Side-chain chemistry of a minibinder against a DUF4142 protein

A surface that mixes exposed hydrophobic groups with charges poses a chemical problem: a binder must cover the former without burying the latter unpaired. The target here, a DUF4142 domain-containing protein from an unclassified Dyadobacter, presents such a site, with two tryptophans and a methionine lying among basic and acidic side chains. All structures and binding effects described below are computed predictions rather than measurements.

Target sequence: MKIATYTLITIICLSSLSCTLNEPPVPPEIDKQFVRSASDLNLLCMRAGETALNRSTAPDLRRYAGESVAFANAMNRELIALGWQKRIPVKELSDAGTGKIDSLRAEPGESFDAAFMEMVVTAHYDLVAVYEMEVASGQDMSIRAWARTKLPIIRENLEKAILVKDSI

Starting 80-residue minibinder: EEEREELFEELLDEFDQAYDFVEELAANPDSGYTPEEIAEYAASFLSVFDTIMKDEELNLTPEERREFWRRLRERRRRRR

The binder meets the site with two helices and adjoining loops. Replaced residues always belong to the binder, and the residues they contact belong to the target. Each mutant is built on, and compared with, the best design so far.

1. The mutant E14->F + S44->A + E57->D alters three contacts. In helix 1, E14 forms a salt bridge with K86 and a hydrogen bond to S142; S44 in helix 2 rests on R77, and the loop residue E57 on R148. The variant is predicted to bind the target worse. F14 lies against L82, Q85, K86 and S142, A44 still meets R77, and D57 gains a salt bridge with R148. Losing the polar bonds of E14 plausibly outweighs these gains.

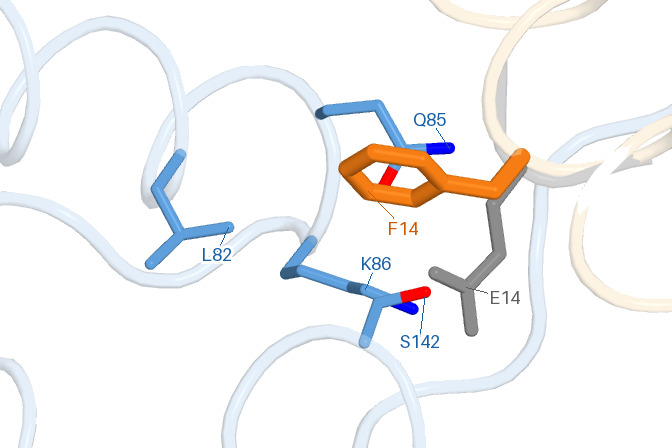
E14->F near target L82, Q85, K86 and S142, with the old side chain gray, the new one orange and target residues blue. The close-ups each come from a single predicted structure, whose polar contacts are dashed; the text goes by what most predictions agree on, which may be fewer bonds.

2. Y41->F + I52->H changes two helix 2 residues, Y41 lying against I80 and W84, and I52 against S142 and W146. The variant's predicted affinity decreases sharply. No reliable pose emerges, so new contacts cannot be assigned. A polar imidazole may suit W146 poorly, but the loss of the tyrosine hydroxyl could also matter.

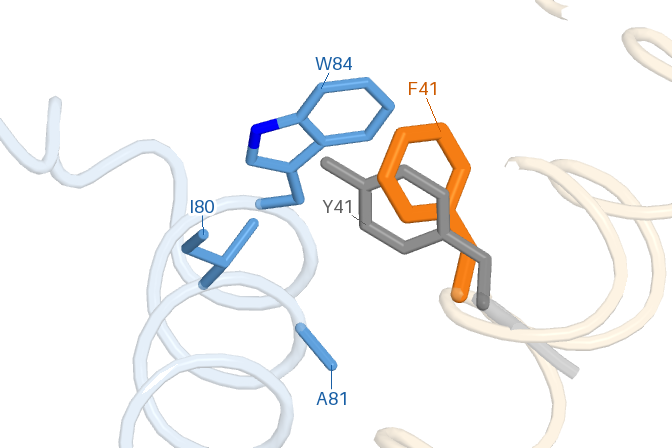
Y41->F, overlaid on the earlier pose, near target I80, A81 and W84.

3. F45->M replaces a helix 2 ring that contacts A81 and Q85. Modelled in complex with the target, the variant is seemingly a stronger binder, and it becomes the best design so far. M45 only grazes A81, so added contact does not explain the gain. Perhaps a slimmer side chain lets the helix settle more comfortably.

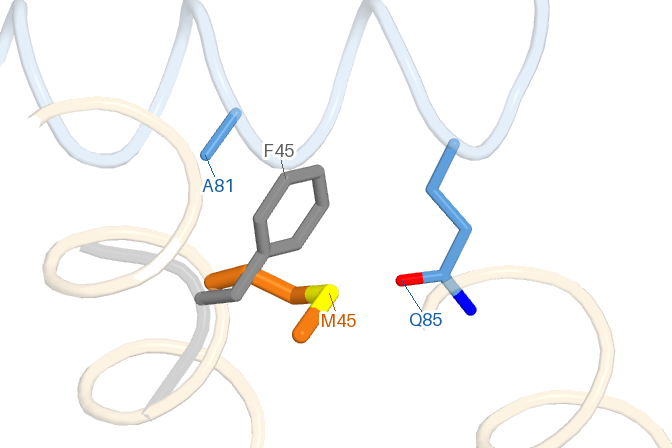
F45->M beside target A81 and Q85.

4. A18->V + L25->W enlarges two helix 1 residues, which touch Q85 and W84 respectively. With both applied, predicted binding is reduced. V18 hardly reaches Q85, and W25 finds no lasting partner. The extra bulk appears to fit poorly at one or both positions.

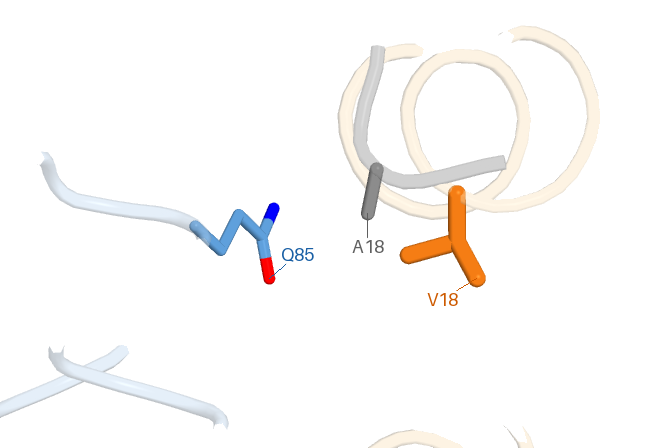
A18->V beside target Q85.

5. F21->E + Y41->M + M53->L replaces two aromatic residues that lean on W84, one from each helix, and a helix 2 methionine without stable target contact. The variant is predicted to bind better, and all three replacements are carried forward. E21 still lies against W84 and adds a salt bridge with R87, M41 covers A81 and W84, and L53 remains out of contact. The pose shifts: binder Y33 leaves W84, while binder D55 gains a backbone hydrogen bond with T149. The new charge pair may help, although no replacement can be credited alone.

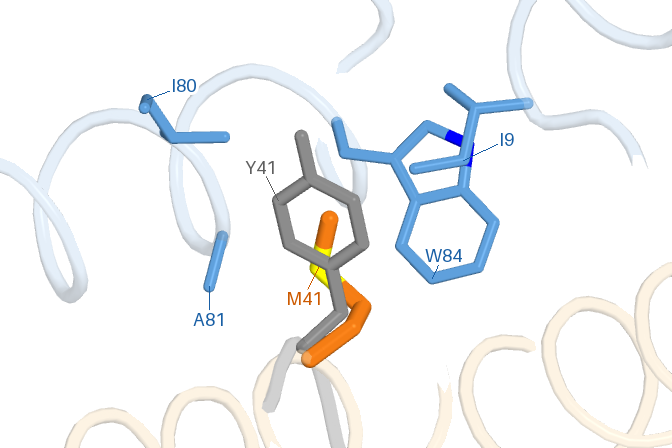
Y41->M near target I80, A81 and W84, with the old binder overlaid on the new pose.

6. E14->D + A42->F + T51->I involves the partner of K86 and S142, a helix 2 alanine with no steady contact, and T51, also in helix 2, which touches W146, T149 and K150 and makes a backbone hydrogen bond with T149. The variant's computed affinity falls steeply. D14 keeps both polar partners and F42 gains none, while I51 loses K150 and the hydrogen bond. The pose also moves, drawing binder M41 off A81. Disturbed anchoring at position 51 is one possible cause.

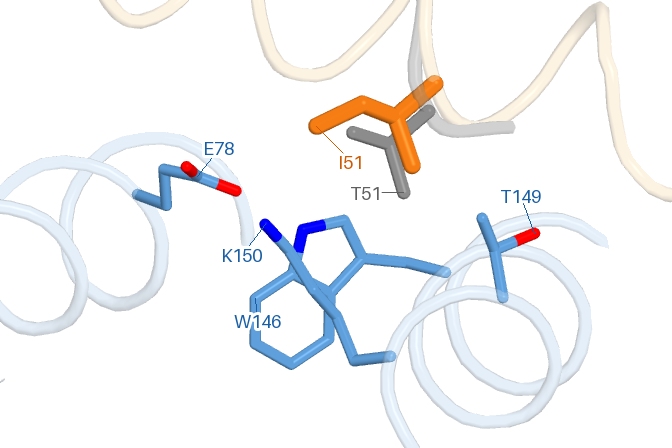
T51->I among target E78, W146, T149 and K150.

7. S47->D places a carboxylate in helix 2 where serine rests on E78. In the modelled complex, the variant is seemingly no different as a binder, and it is not retained. D47 sits close to the like charge of E78, while binder T51 gains a hydrogen bond to that glutamate. The two effects may cancel.

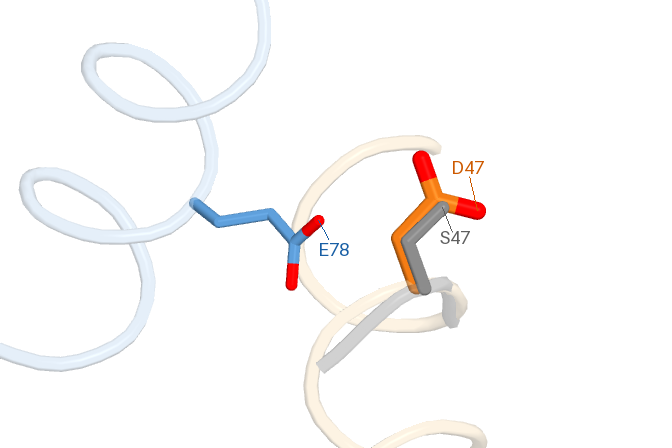
S47->D beside target E78.

8. D30->N removes a charge from a loop position that has no persistent target contact. With it applied, predicted binding is maintained, and the best design so far is unchanged. The pose shifts, but N30 likewise stays clear of the target, which probably explains the indifference.

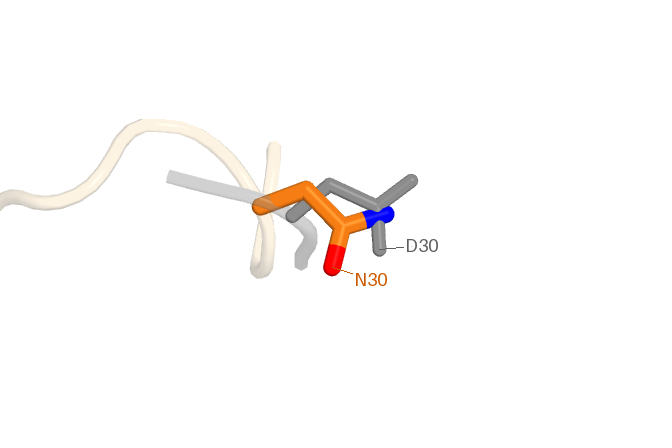
D30->N, with the old binder overlaid on the new pose and no target residue close enough to draw.

9. E14->D + E57->Q shortens the glutamate bonded to K86 and S142 and neutralizes the one lying against R148. The variant is predicted to bind worse. D14 keeps the salt bridge but here loses the S142 hydrogen bond, and Q57 still touches R148. Shorter reach and weaker attraction to the arginine could each contribute.

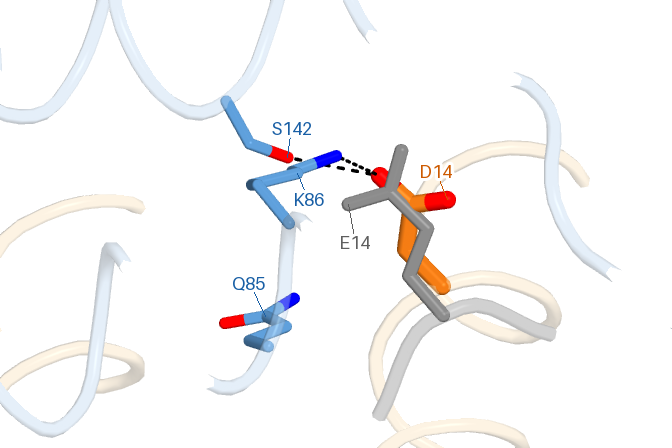
E14->D near target Q85, K86 and S142.

10. E9->Q + M45->L changes a helix 1 glutamate without steady target contact and the methionine that by now lies against W84 and Q85. The variant's predicted affinity increases, and both replacements are kept. Q9 makes no lasting contact, whereas L45 sits on A81 and W84. Leucine may fill this hydrophobic patch with less loss of flexibility than methionine, though an indirect effect of Q9 cannot be excluded.

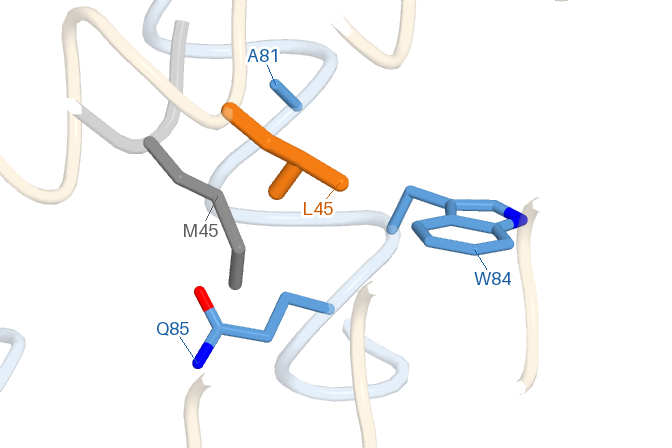
M45->L near target A81, W84 and Q85.

11. K54->I + D55->E + E57->F alters the end of helix 2 and the following loop. K54 brushes T149 and E57 lies against R148, while D55 touches A145, pairs with R148 and makes a backbone hydrogen bond with T149. On modelling, the variant is seemingly a far weaker binder. It has no dependable pose, so the cause is uncertain, but lengthening one acid and removing the other may disrupt the arrangement around R148.

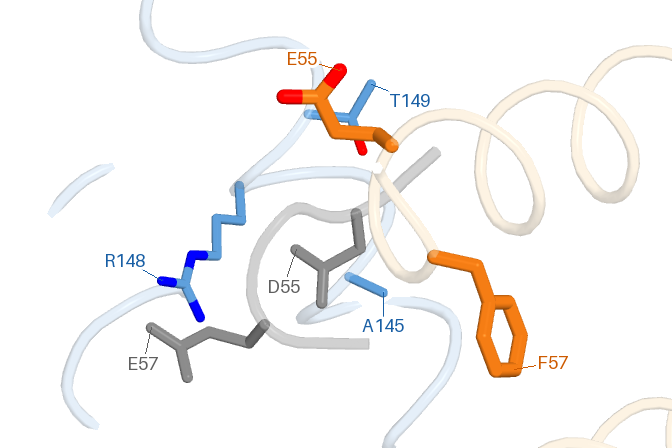
D55->E and E57->F near target A145, R148 and T149.

12. M41->E puts a charge in place of the methionine covering A81 and W84. With it applied, binding is expected to be reduced. E41 abandons both partners and merely skims I80, and binder A18 loses Q85. This isolated replacement suggests that the patch prefers a hydrophobic side chain to a carboxylate, which is costly to strip of water.

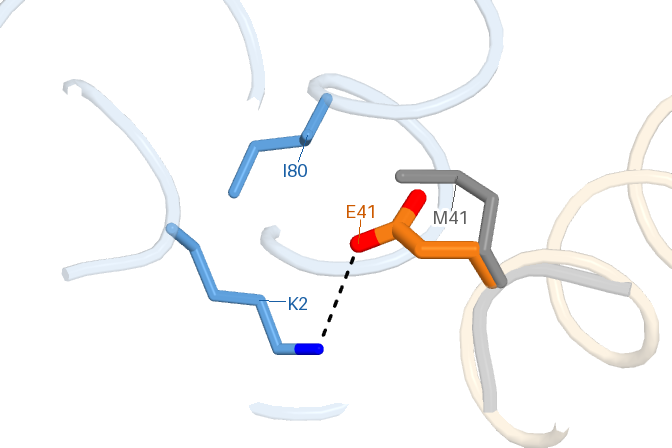
M41->E near target K2 and I80, with the old binder overlaid on the new pose.

13. S44->A + S47->D replaces the serines resting on R77 and E78. The variant is predicted to bind about as well and is not adopted. A44 keeps its contact, D47 forms a salt bridge with R77 but remains near E78, and binder T51 again bonds to E78. Attraction and repulsion may balance here, and the tolerance of A44 argues against its having caused the loss in mutant 1.

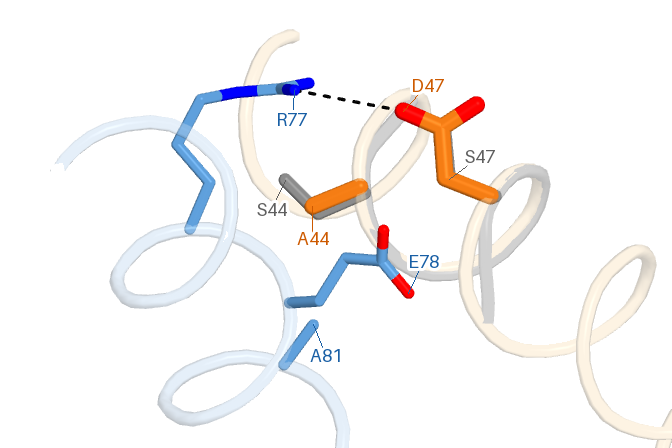
S44->A and S47->D near target R77, E78 and A81, with the old binder overlaid on the new pose.

14. Q17->E + T51->S changes a helix 1 glutamine that grazes R87 and the threonine set against W146, T149 and K150. The variant's predicted affinity decreases greatly. E17 has no stable partner, and S51 keeps the backbone bond with T149 and hydrogen-bonds to K150 but loses its packing. Binder L45 also leaves W84, and D55 loses its bond with T149. Together with mutant 6, this suggests that both threonine's methyl and its small, polar character matter, although neither replacement is tested alone.

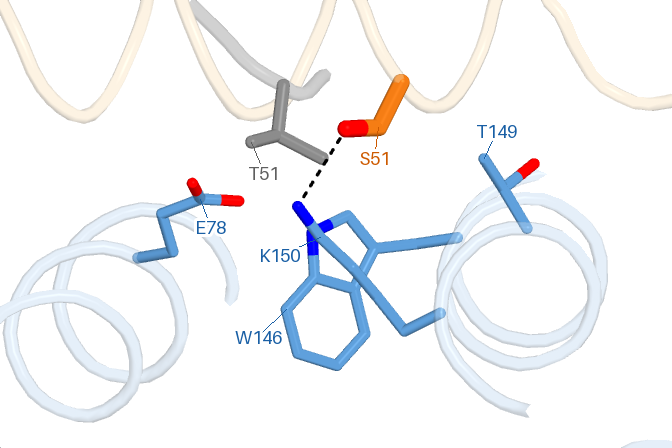
T51->S among target E78, W146, T149 and K150.

15. Q17->G + E40->M + I52->R replaces the same glutamine, a helix 2 glutamate paired with R77, and the isoleucine against S142 and W146. Modelled with the target, the variant is seemingly a weaker binder. G17 loses contact, M40 touches R77 without a salt bridge, and R52 keeps both neighbours while hydrogen-bonding to S142. Binder E57 gains a salt bridge with R148, but L7 and L11 leave M141. The lost charge pair, the lost hydrophobic cover and glycine's low helix propensity are all plausible causes.

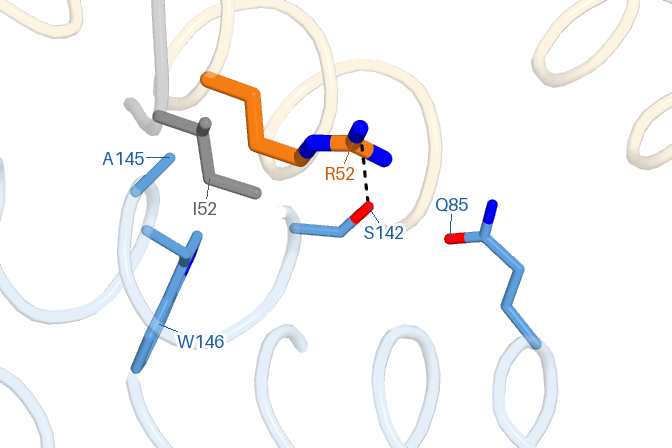
I52->R near target Q85, S142, A145 and W146.

The best design overall is mutant 10, which carries E9->Q + F21->E + Y41->M + F45->L + M53->L. It has a confidently modelled interface and is predicted to bind far better than the starting design.

Final sequence: EEEREELFQELLDEFDQAYDEVEELAANPDSGYTPEEIAEMAASLLSVFDTILKDEELNLTPEERREFWRRLRERRRRRR

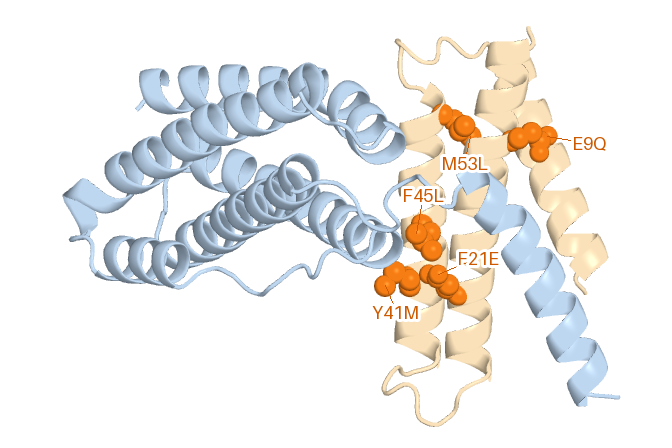
The final complex, with the target pale blue, the binder pale orange and side chains that differ from the start shown as orange spheres.

The predictions favor aliphatic cover for the target's hydrophobic groups: binder M41 and L45 over A81 and W84, V22 and L25 beside W84, V48 and I52 against W146, and L7 and L11 on M141. Around these, they favor acids facing basic target residues, with E14 at K86, E21 at R87, E40 at R77, and D55 and E57 at R148. Position 51 appears best served by threonine, while positions 30, 44 and 47 tolerate the modest changes tried.

The clearest things to avoid are a carboxylate at position 41 and a return to phenylalanine at 45. Less certainly, because they come from combined replacements, the predictions also disfavor added bulk at 18 and 25, a shorter or aromatic residue at 14, histidine or arginine at 52, and wholesale change to the loop facing R148.